Q: A tyrosine on one of the target's helices stands out, with residues from several stretches of the starting binder gathered around it. The target is a DUF4262 domain-containing protein from the Bacteroidota/Chlorobiota group: MGLDSGKHVEKEINGIRCRVVETGISKDRADFLKGLLELNGLEVQVEQLPQKNDEDPVTYILGVTDVTFNPVLAVYKFALKTPDGRYVSPAYWNQWADDTRPEYWEIDVDPDKTA

The starting design is a 92-residue minibinder: PSYSEEERRRIRERNQAIMKRLQPYFEGMSTSEVLELGVVLSAEEFLELLEEPEEVRKFLEKYFDRKGFSEERRRRIFRLADKLVESYRRRQ

Folding the sequences together gives this model.
């Protein structure tokens, strides 16, 4: 995992300068993020990281070519949409099965939804 | 059920302002770590965590009981919350 919330991390990925989004992730995680970020208009680069031993898990680094992209800010300012048009929540970003606190992530402060 | 675009804009701006203020305190945490806390914390609750960590812990314990969070997930979330509070204290 990289340090990136208060610190801008850039690396070349497939020879292209990127803002690192996640590193050390599985193929399935990389595929999820690539699909989500591309749906949202970002150009994504994914590269397999070197294995120290053949026994180690295969992991990847994923970045976007928009070096101003900050995933925490993007999620909290509702800049990202899911394939079915909902706003990406932290639970969705983390691939949890259910949103645990949807009322503040849907930003739908409906006066008739008081729970 | 959704709110007007203007209401969404105001909430978006408030959240962005809070989370921008908090960026220095996220140093030492990855984006996925911050967003794991975000699964259970709103932007305002991140701020409350830094100001009143014991009150947020009490809230989360009740919330976890209600939602049936595993002990492993609870420990993970509290570890991340402590990491953030420590970062904040170092910068005061």
């Amino acid at each position: 995992m990289g340090l990136d919330s208060g610190k801008h991390v850039e690396k070349e990925i497939n020879g292209i300068r990127c803002r690192v989004v996640e590193t050390g992730i599985s193929k399935d995680r990389a595929d999820f993020l690539k699909g989500l970020l591309e749906l949202n208009g970002l150009e994504v680069q994914v590269e397999q990281l070197p294995q120290k031993n053949d026994e180690d898990p295969v992991t990847y680094i994923l970045g976007v070519t928009d070096v101003t992209f900050n995933p925490v800010l993007a999620v909290y300012k509702f800049a990202l949409k899911t394939p079915d048009g909902r706003y990406v929540s932290p639970a969705y970003w983390n691939q949890w099965a259910d949103d645990t606190r949807p009322e503040y992530w849907e930003i739908d402060v409906d006066p008739d939804k008081t729970a | 059920p959704s709110y007007s675009e203007e209401e969404r804009r105001r909430i978006r701006e408030r959240n962005q302002a809070i989370m921008k203020r908090l960026q220095p305190y996220f140093e030492g945490m990855s984006t996925s770590e911050v967003l794991e806390l975000g699964v259970v914390l709103s932007a305002e609750e991140f701020l409350e965590l830094l100001e009143e960590p014991e009150e947020v812990r009490k809230f989360l314990e009740k919330y976890f009981d209600r939602k049936g969070f595993s002990e492993e997930r609870r420990r993970r979330i509290f570890r991340l919350a402590d990491k953030l509070v420590e970062s904040y204290r170092r910068r005061q």

That tyrosine is the target's Y76. What evidence do we have about this interface?

A: Every structure and outcome here is computed, with no laboratory measurement behind it. Each variant swaps binder residues and is compared with the reference, the best design so far.

Q: Take R8Y, S30N and G38L. R8 lies against target I107 and pairs with D108, while S30 and G38 only graze the target. What is the verdict on binding?

A: Very unfavourable; predicted binding falls sharply. Y8 reaches target F78, Y87 and E103, and L38 meets Y76, but the binder shifts and loses hydrogen bonds to Y76 and N70. Leucine may need room that glycine leaves free.

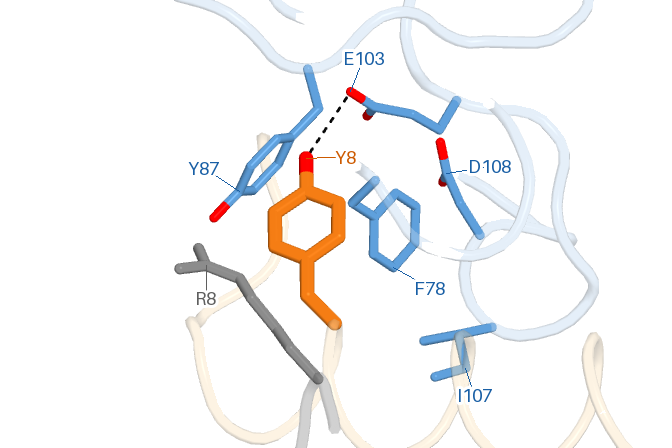
R8Y beside target F78, Y87, E103, I107 and D108, with the old side chain gray, the new one orange and the target blue. In every panel, a dashed line is a polar contact in that particular model; the text counts only contacts that most of the models share.

Q: Suppose the reference acquires G28W, L35H and S42W. G28 has no lasting contact, L35 nestles among target V72, V75, P90 and W93, and S42 touches Y104. Which way would binding move?

A: Steeply downward, most likely. No reliable bound arrangement emerges. A polar histidine probably suits that greasy patch poorly, though either tryptophan could also be responsible.

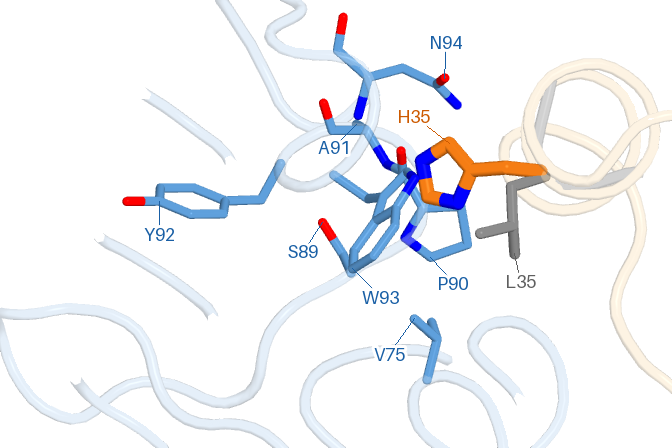
L35H, overlaid on the earlier pose, near target V75, P90, W93 and N94.

Q: With T31V, E36S and S42T, the old residues touch target P71 and V72, N94 faintly, and Y104, respectively. Is this variant worse at binding?

A: No, it is predicted to be better, and it becomes the reference. V31 rests on target P71 and W93, T42 keeps Y104, and both S36 and the unchanged S32 hydrogen-bond to N94. Valine plausibly suits the nonpolar rings and short serines the amide, but the credit cannot be divided.

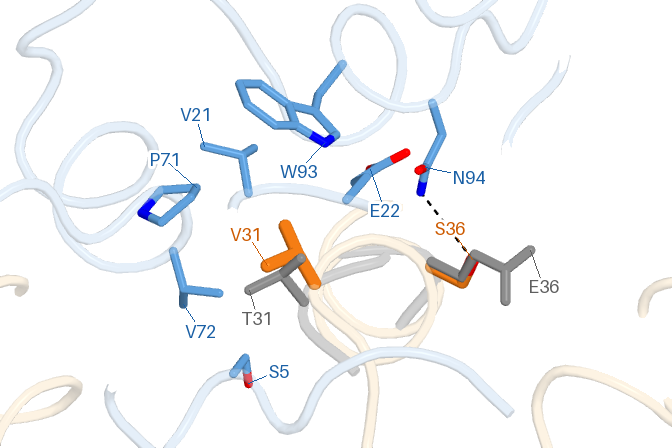
T31V and E36S near target P71, V72, W93 and N94.

Q: S32 now bonds to target N94, A43 touches Y76 and bonds through its backbone to Y104, and K67 has no regular partner. Do S32F, A43L and K67Y undermine the reference?

A: Yes, modelled binding weakens. Y67 gains target T100, but F32 keeps only its backbone bond to N94, and L43 loses the bond to Y104. Added bulk seems a poor trade for those polar links.

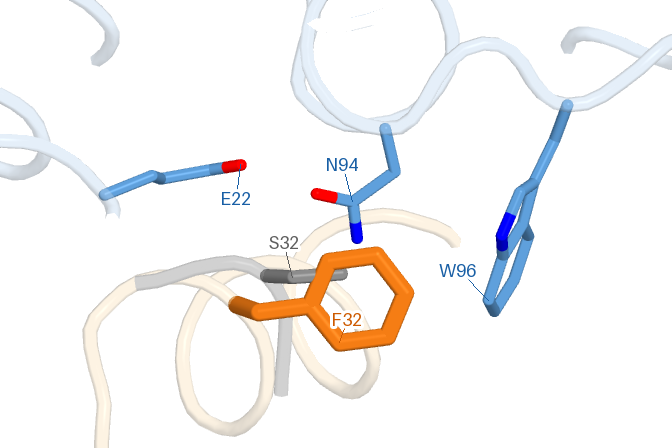
S32F near target E22, N94 and W96.

Q: How would you judge P1N, F59L and R73Q? P1 touches target E103, F59 brushes R101, and the binder's R73 leans on target W96.

A: Neutral; predicted binding is flat, so the reference stays. None of the new residues holds a contact, which suggests the old ones contribute little in this design.

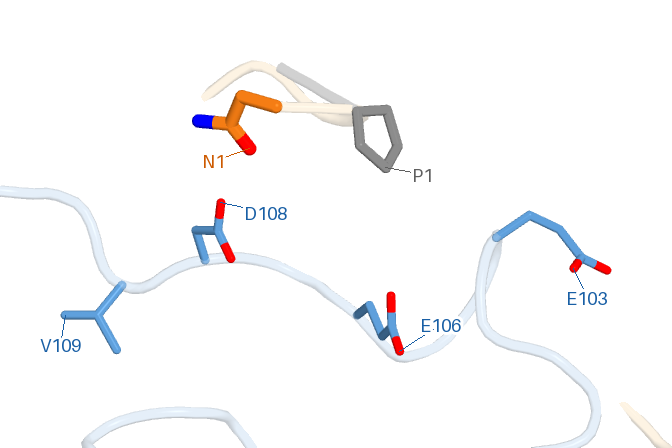
P1N near target E103, E106, D108 and V109.

Q: R12 lies against target K77 and F78, N15 hydrogen-bonds to Y76 and Y104, and V31 sits on P71 and W93. Where would R12Y, N15L and V31M send binding?

A: Far downward, by prediction, with no dependable pose. Leucine cannot make the side-chain hydrogen bonds of N15, one possible cause alongside the changed shapes at 12 and 31.

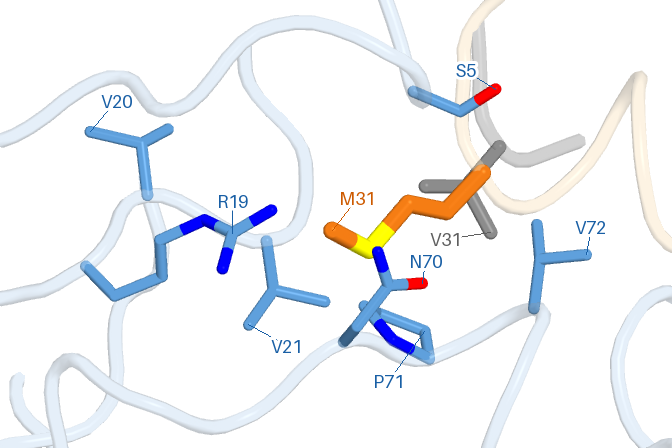
V31M, overlaid on the earlier pose, near target V21, N70, P71 and V72.

Q: Is a variant with Q16R, S32H and G38F a poorer binder? Q16 touches target K77, S32 bonds to N94, and G38 skims Y76, P90 and W105.

A: Yes, it is expected to be much poorer, and its placement is uncertain. Arginine would bring positive charge next to target K77. Both variants that enlarge G38 fare badly, hinting at tight space, although neither isolates that swap.

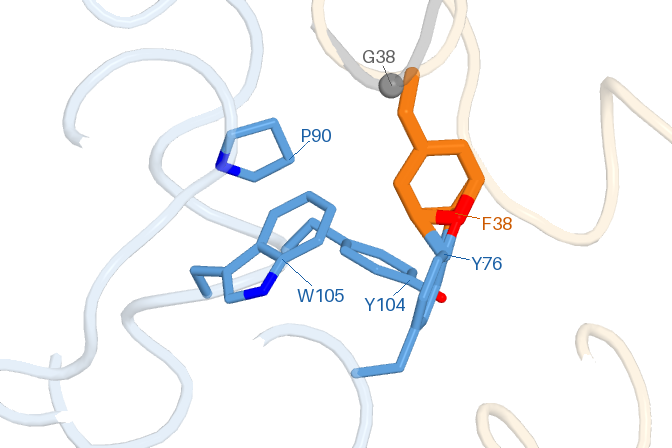
G38F among target Y76, P90, Y104 and W105.

Q: Do S30N, L35E and F59M compromise the interface? S30 has no stable contact, L35 fills the patch between target V72 and W93, and F59 just reaches R101.

A: Yes, severely; the prediction no longer settles on a bound structure. Burying glutamate's charge among nonpolar side chains is the likeliest problem.

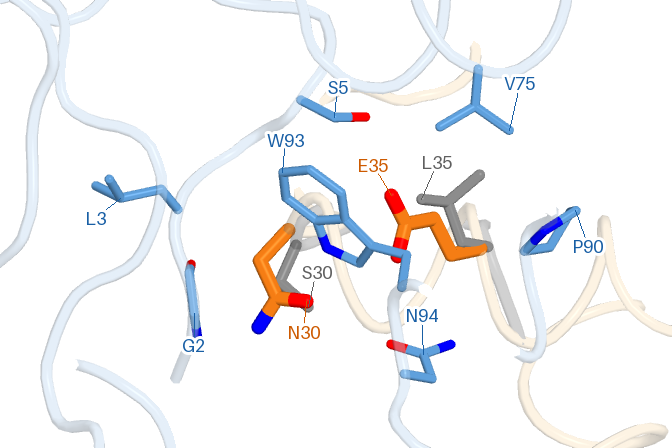
L35E and S30N, overlaid on the earlier pose, near target L3, S5, V75, P90 and W93.

Q: What is your verdict on L35W, V39Q and L41D? L35 occupies that same patch, V39 contacts target P90, A91, W96 and T100, and L41's backbone bonds to Y76.

A: Strongly unfavourable for predicted binding, with no trustworthy pose. Tryptophan may be too large for the patch, while the other swaps put polar groups where nonpolar ones sit. Any of them could be the cause.

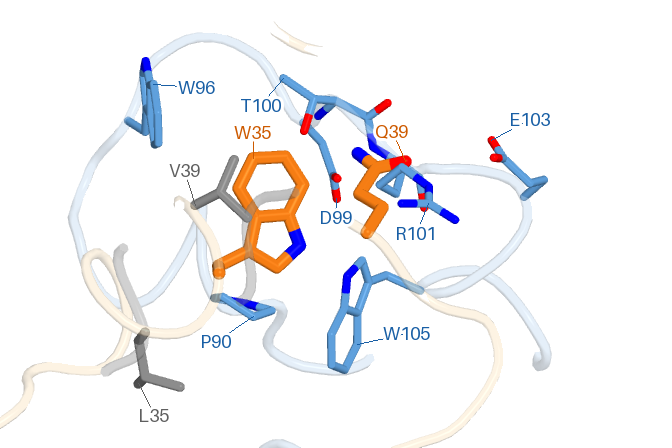
L35W and V39Q, overlaid on the earlier pose, near target P90, W96, T100 and W105.

Q: Imagine E27Y, V39S and F46Y. E27 sits by the similarly charged target D4, V39 spans P90 to T100, and F46 rests on Y76. Which way does binding go?

A: Downward, most likely. Y27 removes the charge conflict but only skims target S5, and Y46 keeps Y76. S39 retains its backbone bond to T100 but no longer packs against it, so serine may underfill that space.

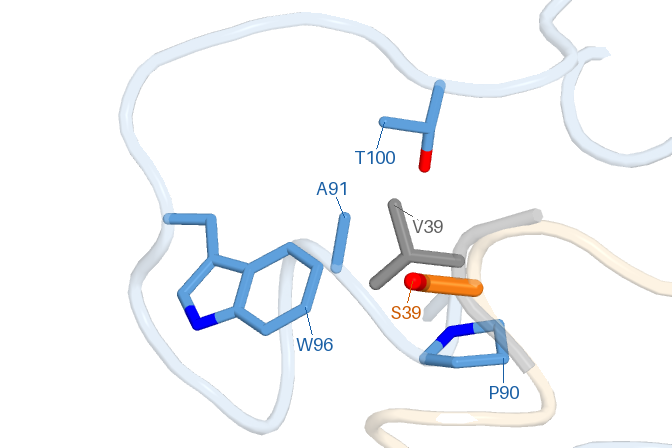
V39S near target P90, A91, W96 and T100.

Q: R8 touches target I107 and bonds to its backbone, Q16 lies against K77, and F59 grazes R101. Do R8M, Q16E and F59R make a weaker binder?

A: No, a stronger one by prediction, and it takes over as the reference. M8 settles among target F78, Y87, I107 and V109, E16 forms a salt bridge with K77, and R59 holds no contact. The binder's P1 and S2 also gain hydrogen bonds to target D108. Flexible methionine may fit where the stiffer tyrosine does not, and the charge pairing probably helps too.

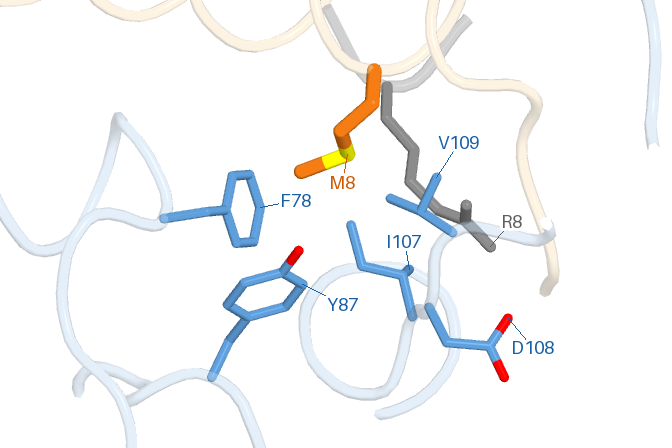
R8M among target F78, Y87, I107, D108 and V109.

Q: The backbones of V40 and L41 bond to target R101 and Y76, and E45 forms a salt bridge with R101. Do V40L, L41V and E45N erode what the reference does well?

A: Yes, computed binding drops steeply. The binder moves, all three links vanish, and P1 loses its hold. Asparagine lacks the charge to pair with target R101, and the other swaps may disturb the backbone's fit.

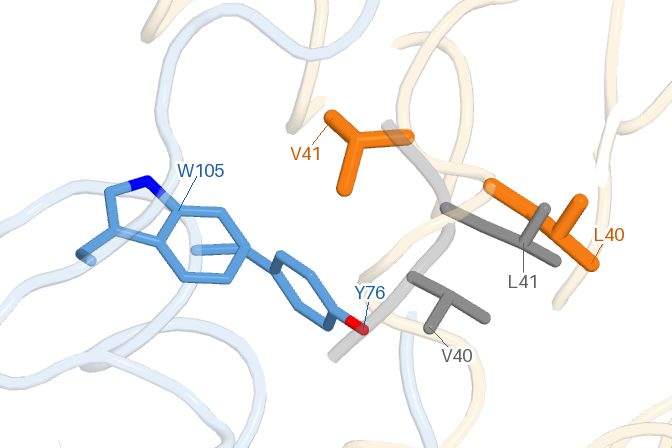
L41V and V40L near target Y76 and W105, with the old binder overlaid on the new pose.

Q: How do you rate Y3N, S4D and F46V? Y3 touches target I107 and pairs backbones with D108 and D110, S4 meets K113 and T114, and F46 rests on Y76.

A: Unfavourable; predicted binding goes down. None of the replacements keeps a contact, and P1 comes away too. The binder's opening strand appears to peel off, and valine is probably too short to reach target Y76.

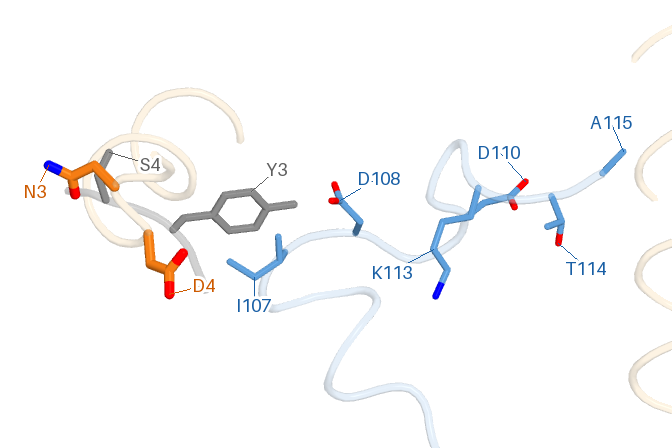
S4D and Y3N near target I107, D108, D110, K113 and T114.

Q: If the reference takes I11V, V31A and Y63R, where does binding head? I11 touches target F78, V31 touches P71 and W93, and Y63 lies on T100 and R101, bonding to T100's backbone.

A: Downward, the prediction says. The pose changes: V11 keeps target F78 and adds Y104, A31 loses W93, and R63 moves over to V109 and D110. Its new salt bridge apparently cannot make up for the lost contacts.

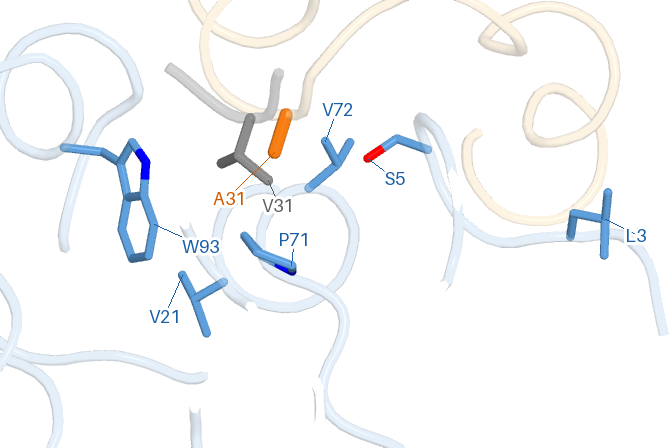
V31A near target P71, V72 and W93.

Q: Is binding worse with N15T, F26Q and Y63S? N15 bonds to target Y76 and Y104, F26 lightly touches D4 through G6 and V72, and Y63 holds T100 and R101.

A: Yes, it is modelled as worse. T15 keeps target Y76 but drops Y104, Q26 changes little, and S63 loses contact, although the binder's K67 steps in at T100. The shorter side chains at 15 and 63 probably lack the reach.

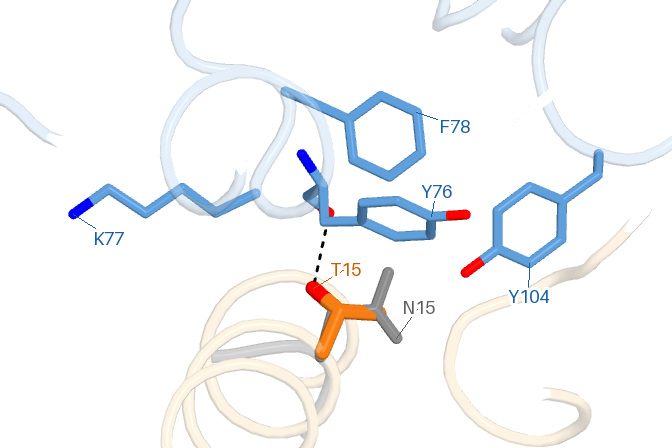
N15T near target Y76, K77, F78 and Y104.

Q: Y3 lies along target I107 to D110, M19 rests on Y76, and E27 is near the negative D4. Do Y3R, M19K and E27D set the reference back?

A: Yes, predicted binding suffers greatly. The binder shifts, R3 loses the strand pairing, K19 leaves target Y76, and D27 makes only glancing contacts. Positive charges seem poor substitutes on these nonpolar surfaces.

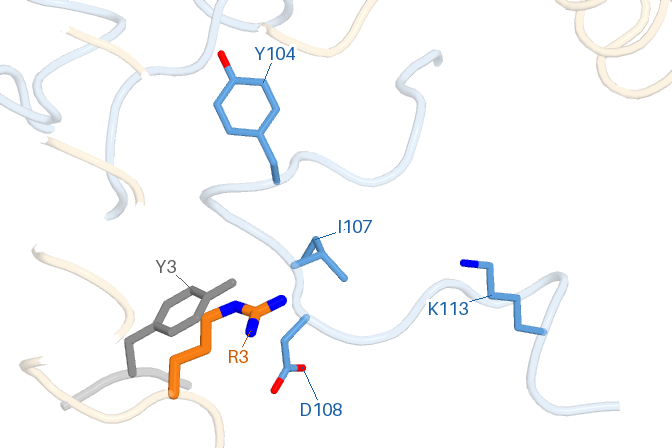
Y3R near target Y104, I107, D108 and K113.

Q: What do you make of Q23L, M29K and A43P? Q23 bonds to target N70, M29's backbone to S5, and A43's backbone to Y104.

A: Unfavourable; binding is expected to fall. L23 gains packing on target L3 and L73, but all three positions lose their hydrogen bonds, and L41 loses its bond to Y76. Proline has no backbone NH to donate, which may explain part of this.

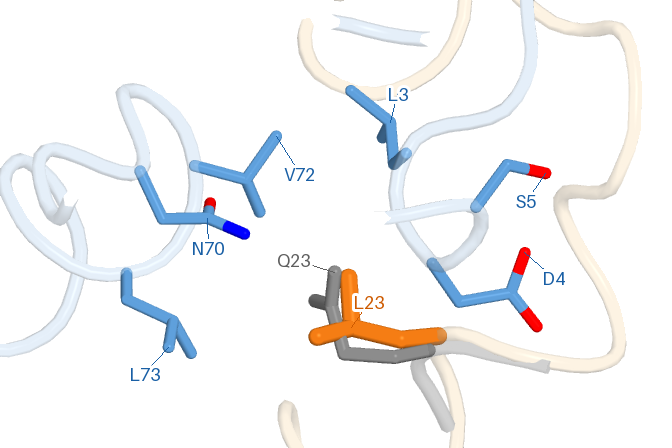
Q23L near target L3, N70, V72 and L73.

Q: Where would F26R, F46M and F69I take binding? F26 grazes target D4 through G6 and V72, F46 rests on Y76, and F69 touches T100.

A: Most likely downward. R26 lies against target V72, but M46 scarcely reaches Y76, I69 loses T100, and Q23's bond to N70 goes. The three rings may support both the interface and the binder's own fold.

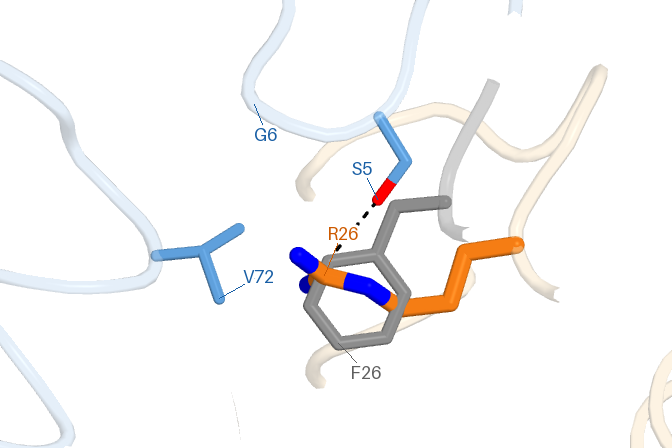
F26R near target S5, G6 and V72.

Q: Which design comes out best overall?

A: The one carrying T31V, E36S, S42T, R8M, Q16E and F59R. It has a confidently modelled interface and is predicted to bind far better than the start: PSYSEEEMRRIRERNEAIMKRLQPYFEGMSVSEVLSLGVVLTAEEFLELLEEPEEVRKRLEKYFDRKGFSEERRRRIFRLADKLVESYRRRQ

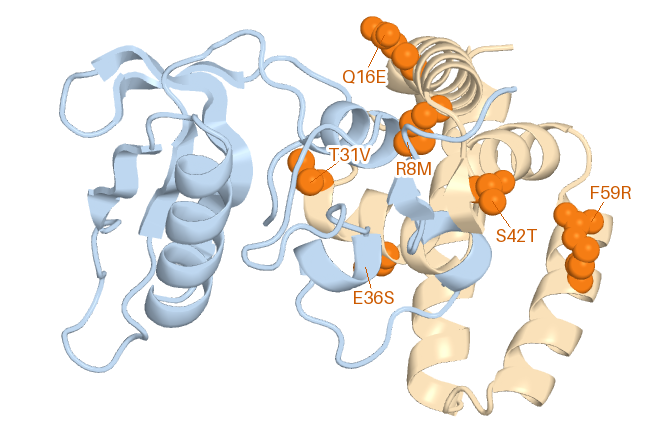
The whole final complex, with the target pale blue, the binder pale orange and side chains that differ from the start as orange spheres.

Q: What does this target want from a binder?

A: The predictions favor surrounding target Y76 with the binder's N15, M19, A43, F46 and L41 backbone. They favor medium-sized nonpolar side chains at binder positions 31, 35 and 39, against the target surface from P71 to W96, and a flexible nonpolar one at 8, beside F78, Y87 and I107. Aromatic Y3 and Y63 accompany the strand pairing and the hold on target T100.

The preferred polar partners are binder serines 32 and 36 for target N94, Q23 for N70, and glutamates 16 and 45 for K77 and R101. They disfavor bulk at binder positions 32, 38 and 43, polar or oversized residues at 35, and positive charge at 3 and 19, while 59 tolerates variety. Since swaps always come in threes, each preference is an inference.